# Tuning an antibody against a Peptostreptococcus phage protein

The target, a phage protein from Peptostreptococcus: MAKKNVEKKENEAVQERVEELYDKQDFIDNAKELGYERYIVVGALFDCDKDRLSKKELDNLVNKFLRK

The starting binder, an antibody Fv: VH: EVQLQESGPSLVKPSQTLSLTCSVTGDSITSGIWNWIRKFPGNKLEYMGYIYSPRNIAYNPSLESRISITRDTSKNQYYLQLNSVTTEDTATYFCARLPLSPKTDYWGQGTTLTVSS VL: QAVVTQESALTTSPGETVTLTCRSSTGAVDRRDFVNWVQEKPDHLFTGLIGGTSNRVPGVPARFSGSLIGDKAALTITGAQTEDEAIYFCALLYDDVFVFGGGTKLTVL

Modelled complex:
């Protein structure tokens, strides 16, 4: 019984929303529209190895960069 | 070790264009944000602008009509051009890499420019 | 346009703790202002101390720390030393450029 519930929840998690991905330069070019200073977006992405990110991933990197 | 060295004229006449070079050794200029800062007589600092890439350049709004910052990655240099100078542009000019993530900052030793007729 | 204000001068003694402050005319200073602190010694020797409010630049002595105190940014020197006699500038990031304060002349006697 518990094993079937776990498998059902894992399948529902696999159906999570697909977030749109953007490249780093898109975020830098549009930093002001996102509510960020461009300098901060550059800094947050400086050590990021990924070429494309979601908005949520960028926001997390910015929060991490600023809270250091 | 990263070093920055400013070079250019020490004297310029009013209305002329100031051109300065920052030579960078010890790291690539593609791996940071590179700045121009000046210090006036009376010990006031003014941030002039930065270059990160050809698409990512910013200028102090007070200078935007006169300033240009460019780079040449093959020479590992970046440049300041300031048009239509006046005596109020007399200052010591510094190139610098300011702190960004884990990178150490570096400042050049400065080059003093006098604008005088 | 933003005006950044610092104490003009402070005096301390070796071994004492001193705090320099950095105030913005636009409101309370927060981490989004990305405050930098730099030290100037004779002859035009600039050294970055703090980036992004509190991140000590590698190689800077541990006695230097950055923080937010109330509405201001602060640079604290815990156990000041005679070689800390210098001018200290803060800079805040506004509209993609930094704005420098007027600098604080720290005397260590």
């Amino acid at each position: 019984m518990a094993k079937k519930n776990v498998e059902k929840k894992e399948n529902e998690a696999v159906q999570e929303r697909v977030e749109e991905l953007y490249d780093k330069q898109d975020f830098i070019d549009n930093a002001k529209e996102l509510g960020y200073e461009r300098y901060i977006v550059v800094g947050a992405l400086f050590d990021c190895d990924k070429d494309r990110l979601s908005k949520k991933e960028l926001d997390n990197l910015v929060n991490k960069f600023l809270r250091k | 070790e990263v070093q920055l060295q400013e070079s250019g004229p020490s004297l310029v006449k009013p209305s002329q264009t100031l051109s300065l070079t920052c030579s960078v050794t010890g790291d690539s200029i593609t791996s940071g944000i590179w700045n121009w800062i000046r210090k006036f007589p009376g010990n006031k600092l003014e941030y002039m602008g930065y270059i990160y890439s050809p698409r990512n350049i910013a200028y102090n709004p007070s200078l935007e009509s006169r300033i240009s910052i460019t780079r040449d990655t093959s020479k590992n240099q970046y440049y300041l051009q300031l048009n239509s100078v006046t005596t109020e542009d007399t200052a010591t000019y510094f190139c610098a890499r300011l702190p960004l993530s884990p990178k150490t900052d570096y400042w050049g030793q400065g080059t003093t420019l006098t604008v005088s007729s | 346009q933003a005006v950044v204000t610092q104490e003009s001068a402070l005096t301390t003694s070796p071994g004492e703790t001193v705090t320099l402050t950095c105030r913005s005319s636009t409101g309370a200073v927060d981490r989004r202002d990305f405050v930098n602190w730099v030290q100037e010694k004779p002859d035009h020797l600039f050294t970055g101390l703090i980036g992004g409010t509190s991140n000590r630049v590698p190689g800077v002595p541990a006695r230097f720390s950055g923080s937010l105190i109330g509405d201001k940014a602060a640079l604290t020197i815990t156990g000041a030393q005679t070689e800390d006699e210098a001018i200290y500038f803060c800079a805040l990031l506004y509209d993609d450029v930094f704005v420098f304060g007027g600098g604080t002349k720290l005397t260590v006697l």

Binder residues carry H: for the heavy chain or L: for the light chain, and target residues have no prefix. Numbering is sequential along each chain and follows no antibody scheme. All structures and effects on binding here were computational predictions, not measurements.

The site was mostly helical. At its center lay Y39, surrounded by H:I33, H:Y50, H:L100, L:F34, L:L93 and L:F98, with I40, V42, F46, F65 and L66 extending the hydrophobic surface. The edges were more polar: H:R55 formed a salt bridge with D29, L:D96 formed one with R38, and CDR-L2 reached K68 at the target's C-terminus.

## CDR-H3 beside F46 and D47

Round 1 made H:P102R in the starting design, replacing a proline that only grazed D47. The variant was expected to bind about as well as before. The arginine formed a salt bridge with D47, while H:R55 lost contact with Q25. A surface ion pair may gain little more than it pays to shed water and immobilize a long side chain. The mutation was not kept.

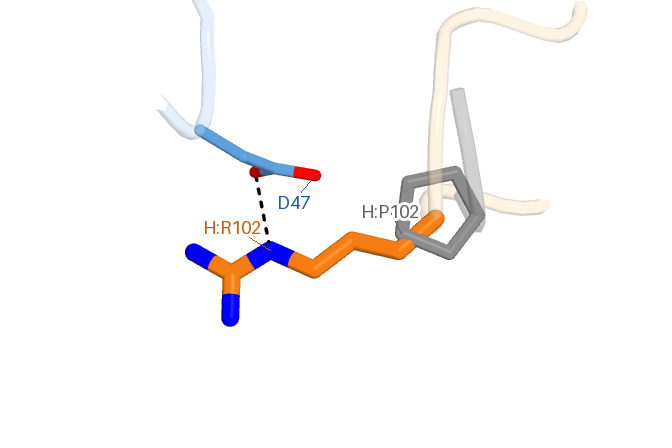
H:P102R beside D47, with the old side chain in gray, the new one in orange and the target in blue. The close-ups each come from a single predicted structure, whose polar contacts are dashed; a bond that most other predictions lack is treated as absent in the text.

Round 2 tried H:S101G + H:K103H. The serine had brushed F65 and K68, and the lysine had rested against F46. This design was expected to be a stronger binder and became the current lead.

H:H103 retained the F46 contact and added a hydrogen bond to D47, a plausible fit for a ring that is both aromatic and polar. H:G101 hardly met the target but may have let the loop settle differently. CDR-H2 shifted too, gaining contacts with I28 and D29 while losing hydrogen bonds to R38. Neither mutation could be credited alone.

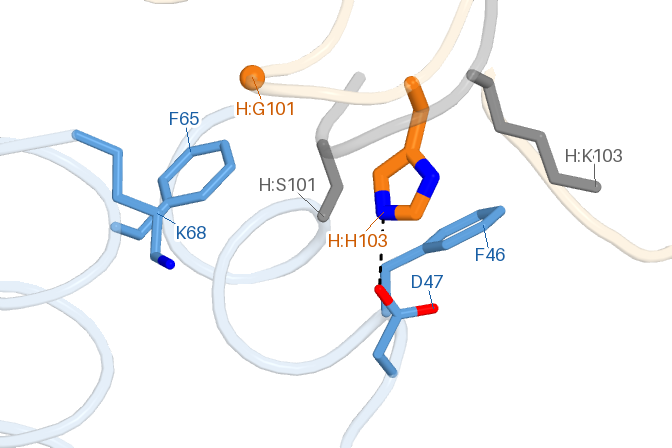
H:S101G + H:K103H with F46, D47, F65 and K68.

In round 3, H:T104L changed a residue with no lasting target contact. The result was expected to be a much weaker binder and was discarded. Leucine made no steady contact either, yet H:Y52 lost I28 and H:N56 lost D29 and R38, while some earlier CDR-H2 contacts returned. Direct contacts did not explain so large a drop; the threonine may have supported the shape of CDR-H3.

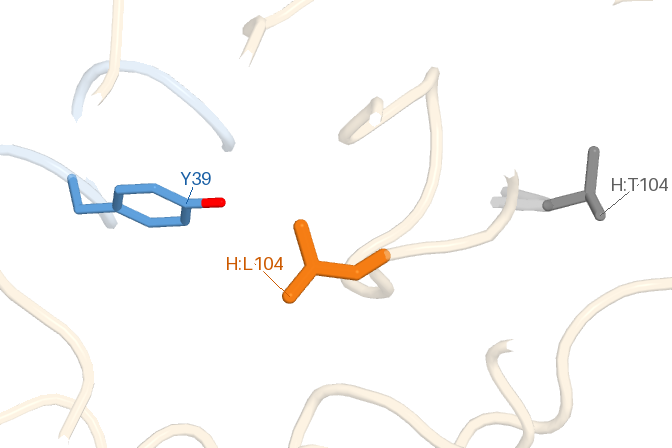
H:T104L with Y39, showing the old binder laid onto the new pose.

## The residues around Y39 and I40

Round 4 combined H:I33V + L:S54K. The isoleucine had lain against Y39 and V42, and the serine had hydrogen-bonded to the K68 backbone. The prediction was for a weaker binder, so the current lead stood. Valine reached the same partners with less bulk, L:K54 lost the hydrogen bond, and L:F34 slipped off L66. Looser packing or a positive charge near K68 could have been responsible.

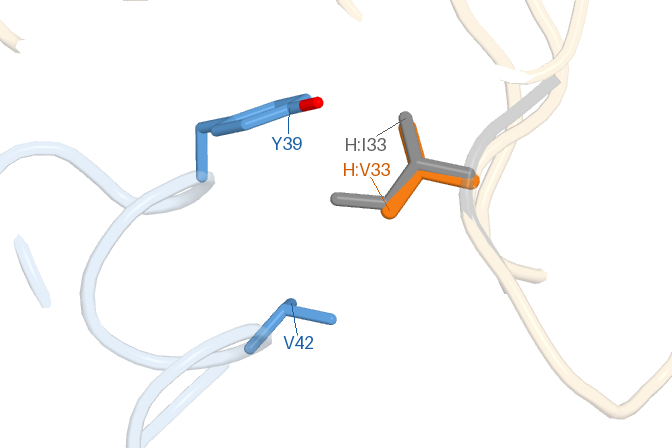
H:I33V with Y39 and V42.

Round 5 introduced L:L93F, where leucine had touched E37, Y39 and I40. This single mutation was expected to give a far weaker binder and was dropped. Phenylalanine kept E37 and Y39 but lost I40. Nearby, L:D96 traded its salt bridge with R38 for one with K32, and L:D95 came close to the similarly negative E37. The larger, rigid ring probably fitted poorly and displaced CDR-L3.

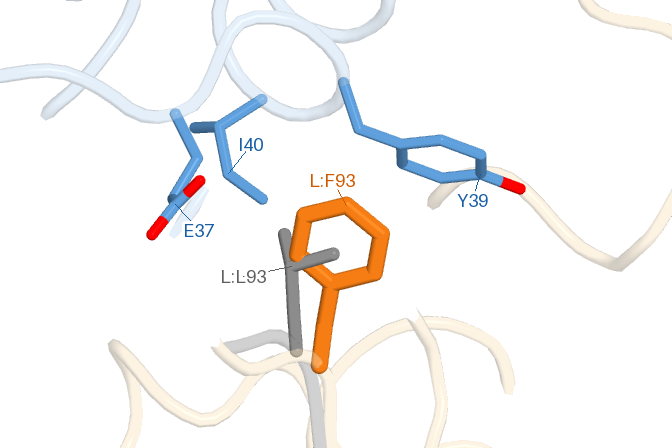
L:L93F with E37, Y39 and I40.

Round 6 made H:N56F + L:R31I + L:F34P. H:N56 had hydrogen-bonded to Q25 and D29 and touched R38. L:R31 had lain along L66 and R67, bonding to the L66 backbone, and L:F34 had covered Y39, I40, F65 and L66. A much weaker binder was expected, and none of these mutations carried forward.

H:F56 touched I28, D29 and R38 but made no hydrogen bonds, L:I31 lost the backbone bond, and L:P34 no longer reached Y39 or F65. Losing polar anchors and central packing together likely explained the drop.

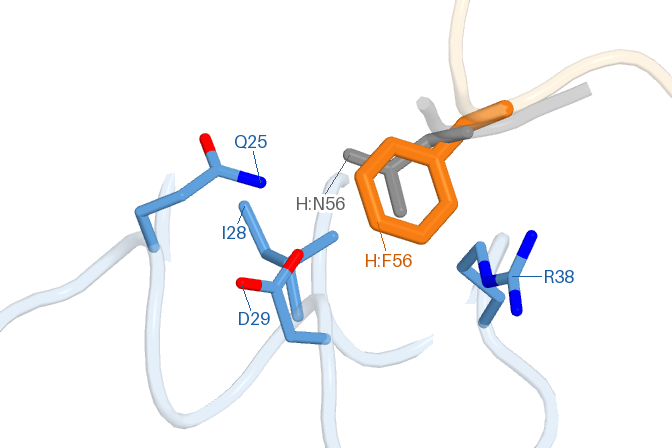
H:N56F with Q25, I28, D29 and R38.

Round 7 tested H:I33V + H:L98F + L:R32Q. H:I33 had contacted Y39 and V42, H:L98 had skimmed Y39, and L:R32 had leaned on Y36. The combination was expected to be a weaker binder and was set aside. This time valine lost V42, while phenylalanine gained nothing at Y39 and glutamine let go of Y36. Both designs containing H:I33V fared worse, suggesting that isoleucine's extra carbon mattered, though it was never tested alone.

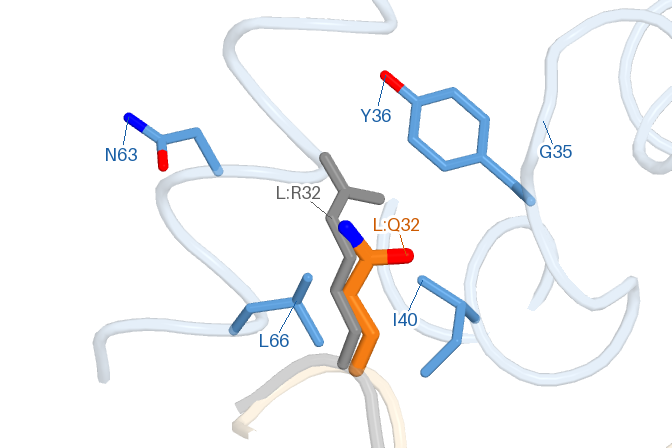
L:R32Q with G35, Y36, I40, N63 and L66.

## CDR-H2 and CDR-L1

Round 8 made H:A58S, at a position with no persistent contact with the target. The variant was expected to be a stronger binder and took over as the current lead. Serine also stayed clear of the target, so the contacts offered no explanation. Its hydroxyl may have helped organize CDR-H2.

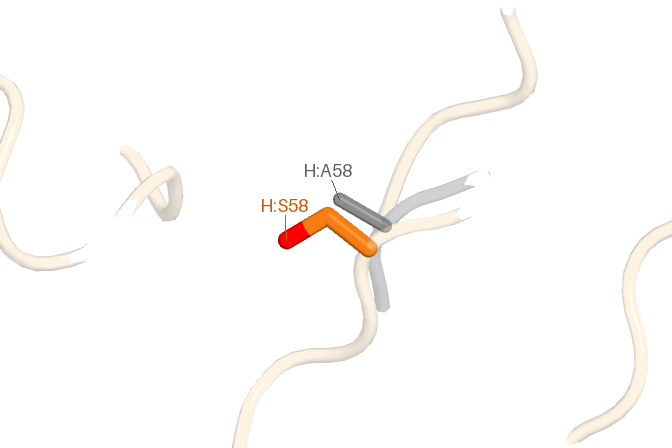
H:A58S, with no target residue close enough to be drawn.

Round 9 brought H:S53N + H:N56T + L:F34Y. H:S53 had lacked a steady partner, H:N56 had bonded to Q25 and D29 and touched R38, and L:F34 had spanned Y39, I40, F65 and L66. Together the mutations were expected to make a stronger binder, and all were carried into the current lead.

H:N53 and H:T56 both hydrogen-bonded to Q25, and the threonine also met I28, suiting its mix of hydroxyl and methyl groups. H:R55 regained Q25, and H:I57 regained its backbone bond to R38. L:Y34 kept a ring against Y39, I40 and F65, though it left L66, and L:S54 lost its bond to K68. A better-seated CDR-H2 was a plausible cause, but the contributions could not be separated.

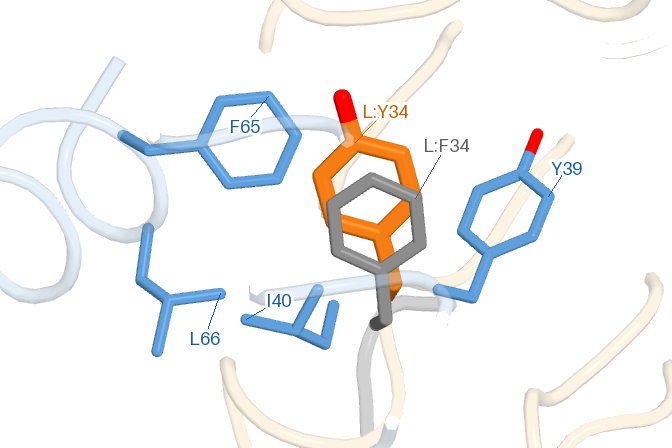
L:F34Y with Y39, I40, F65 and L66.

## The light chain, from E37 to the target's C-terminus

Round 10 tried H:S31A + L:R32E. Both old residues had made only glancing contacts, the serine with F46 and the arginine with I40 and L66. Expected binding was essentially unchanged, and the current lead stayed. Alanine remained peripheral, while glutamate met L66 and formed a salt bridge with K68. Any benefit may have been offset by L:Y34 losing Y39 and L:D96 losing its bond to the R38 backbone.

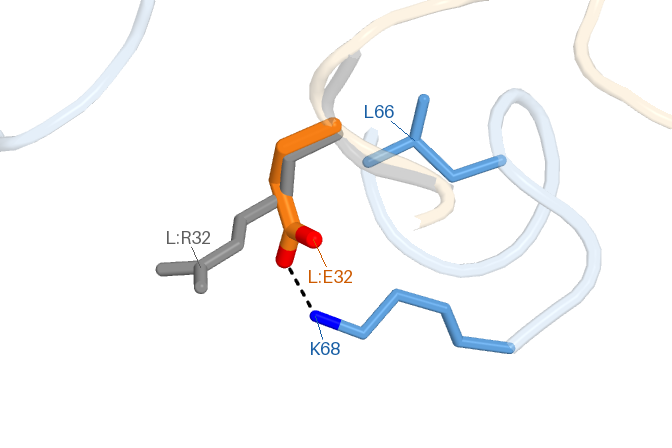
L:R32E with L66 and K68.

Round 11 combined L:R31K + L:D95S + L:F98R. L:R31 had hydrogen-bonded to the backbones of L66 and R67, L:D95 had made a backbone hydrogen bond with E37, and L:F98 had pressed against Y39. This design was expected to be a weaker binder and was not kept.

Those hydrogen bonds disappeared, L:R98 scarcely reached Y39, and L:Y34 lost that contact too. Lysine probably could not reproduce the spread of donors on arginine, and a charged side chain at L:98 seemed a poor substitute for a ring.

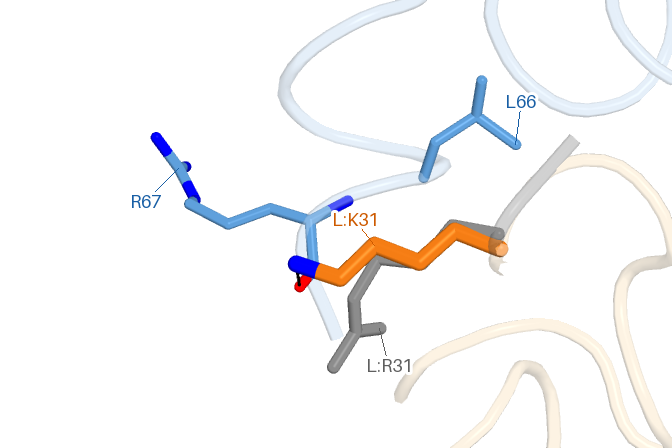
L:R31K with L66 and R67.

In round 12, L:Y34M + L:L93R replaced residues that had both touched Y39 and I40, with the tyrosine also reaching F65 and the leucine E37. The pair was expected to yield a far weaker binder and was rejected. L:R93 gained a salt bridge with E37, but L:D95 and L:D96 lost their backbone bonds to it, and L:M34 missed Y39. The new ion pair apparently could not repay the disruption around it.

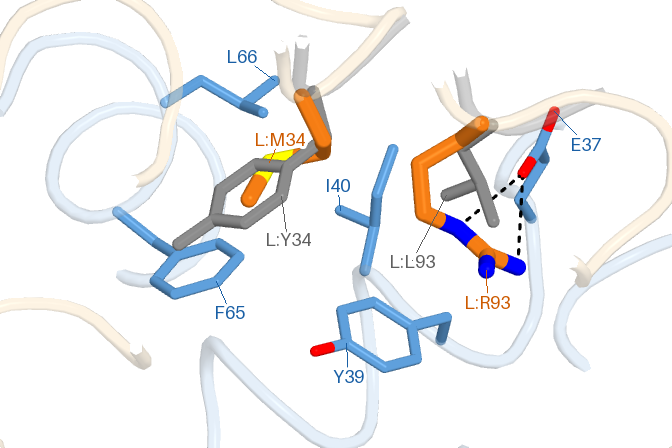
L:Y34M + L:L93R with E37, Y39, I40, F65 and L66.

## Across the rim and the center

Round 13 made H:S31W + L:S54Q + L:D95N. H:S31 had grazed F46, L:S54 had grazed R67, and L:D95 had held its backbone bond with E37. The variant was expected to be a comparable binder, leaving the current lead in place. Tryptophan settled against F46, glutamine stayed marginal, and asparagine preserved the E37 bond, which evidently did not require an acidic side chain. The added packing may have been balanced by L:D96 losing its bond to the R38 backbone.

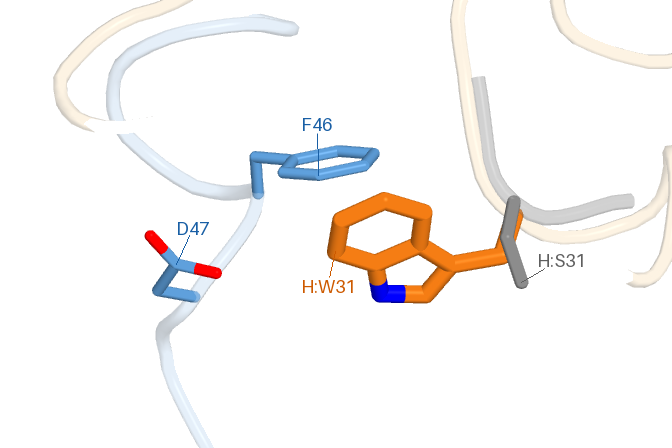
H:S31W with F46 and D47.

Round 14 tested L:S54T + L:Y94F, at positions that had only skimmed R67 and E37, respectively. Neither a stronger nor a weaker binder was expected, and the pair was not adopted. Both new residues stayed on the fringe, although L:D95 moved near the like charge of E37. Conservative changes at such loose contacts probably had little to alter.

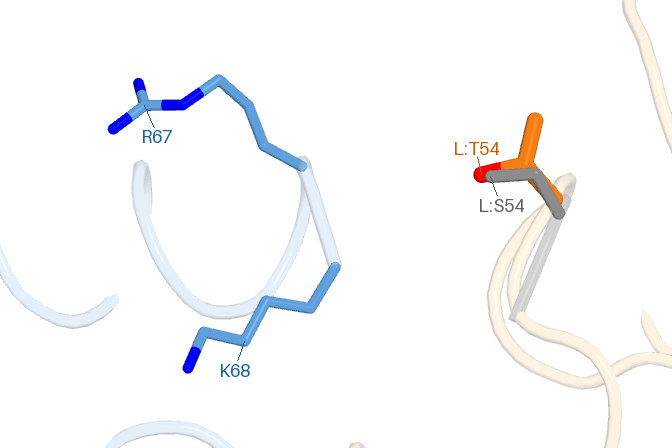
L:S54T with R67 and K68.

Round 15 introduced H:S31R + H:Y50V + L:Y34N. H:S31 had brushed F46, both tyrosines had sat against Y39, and L:Y34 had also met I40 and F65. The design was expected to be a much weaker binder and went no further.

Arginine reached F46, but H:V50 lost touch with the target, and L:N34 kept only Y39 and I40. H:Y52 moved toward R38 and Y39, and CDR-H2 lost its hold on I28. Removing the large rings likely left gaps that this rearrangement could not fill.

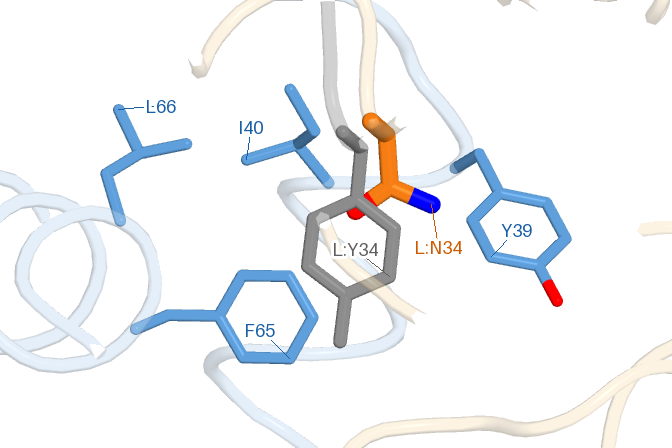
L:Y34N with Y39, I40, F65 and L66.

Round 16 made L:R32Y, replacing an arginine in faint contact with I40 and L66. Predicted binding stayed about level, so the current lead was retained. Tyrosine lay against Y36 and L66, while L:R31 exchanged its bond to the L66 backbone for one to N63, and L:D96 lost its bond to the R38 backbone. The gains and losses may have cancelled out.

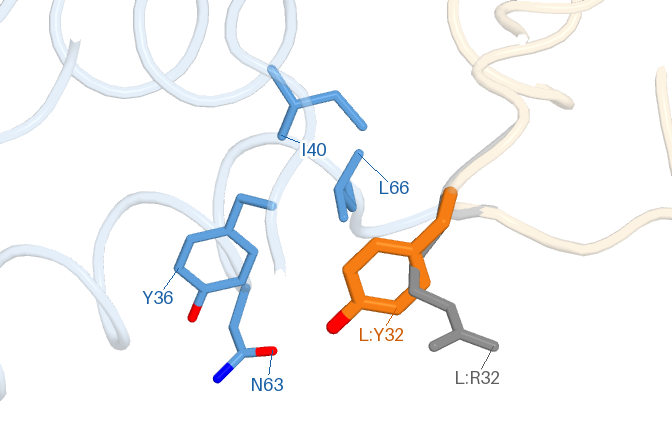
L:R32Y with Y36, I40, N63 and L66.

Round 17 tried H:T56Y + H:L98M + L:R32I. H:T56 had bonded to Q25 and touched I28, while H:L98 had only grazed Y39, and L:R32 had brushed I40 and L66. A weaker binder was expected, and the mutations were dropped.

H:Y56 touched I28, D29 and R38 and hydrogen-bonded to D29 and the Q25 backbone. However, H:Y52 lost I28 and H:N53 lost Q25, and neither H:M98 nor L:I32 made a firm contact. The bulky tyrosine may have gained its contacts at its neighbors' expense, though the other mutations could also have contributed.

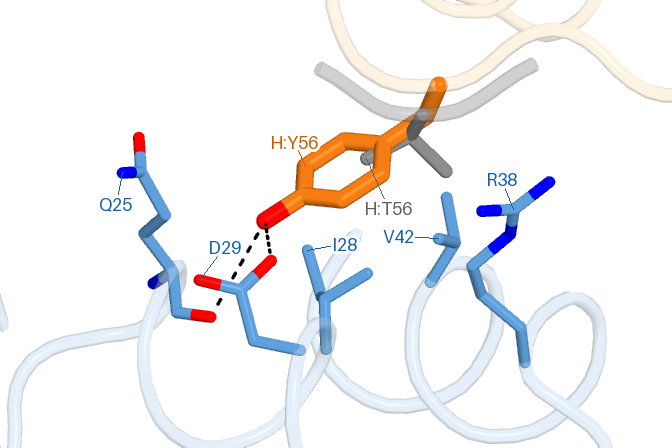
H:T56Y with Q25, I28, D29, R38 and V42.

## The interface as a whole

The best design came from round 9 and carried H:S53N + H:N56T + H:A58S + H:S101G + H:K103H + L:F34Y. It was expected to be a far stronger binder than the start, and its interface was predicted with confidence.

Its sequence: VH: EVQLQESGPSLVKPSQTLSLTCSVTGDSITSGIWNWIRKFPGNKLEYMGYIYNPRTISYNPSLESRISITRDTSKNQYYLQLNSVTTEDTATYFCARLPLGPHTDYWGQGTTLTVSS VL: QAVVTQESALTTSPGETVTLTCRSSTGAVDRRDYVNWVQEKPDHLFTGLIGGTSNRVPGVPARFSGSLIGDKAALTITGAQTEDEAIYFCALLYDDVFVFGGGTKLTVL

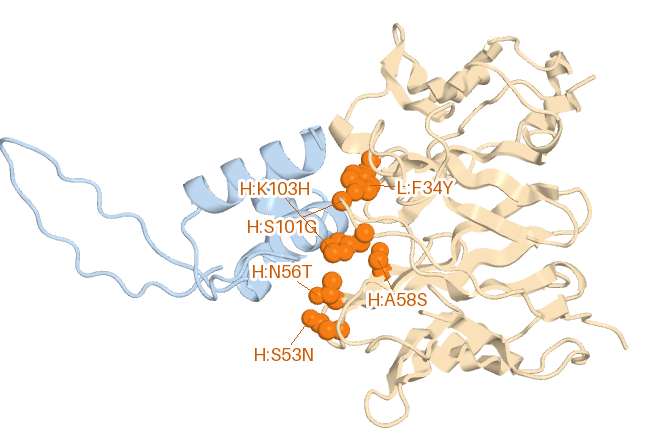
The final complex, with the target in pale blue, the binder in pale orange and side chains that differ from the start as orange spheres.

The predictions favored a close hydrophobic fit around Y39 and its neighbors, with aromatic rings at H:50, L:34 and L:98 and branched aliphatic side chains at H:I33, H:L100 and L:L93. Beside Q25 and I28, they favored compact polar residues at H:53 and H:56, alongside the ring of H:Y52. The best design also had histidine at H:103 spanning F46 and D47, glycine at H:101 and serine at H:58. Its polar anchors included H:R55 against D29, L:D96 against R38, the CDR-L3 backbone against E37, and L:R31 against the backbone of L66 and R67.

The clearest changes to avoid were phenylalanine at L:93 and leucine at H:104, each costly on its own. Combinations that removed the central rings, shortened H:I33, replaced L:R31 or put a large ring at H:56 were also disfavored. Extra salt bridges or packing at the rim, from H:31, H:102 or L:32, brought no predicted gain. The predictions favored new contacts that left the fit around Y39 and the nearby backbone hydrogen bonds intact.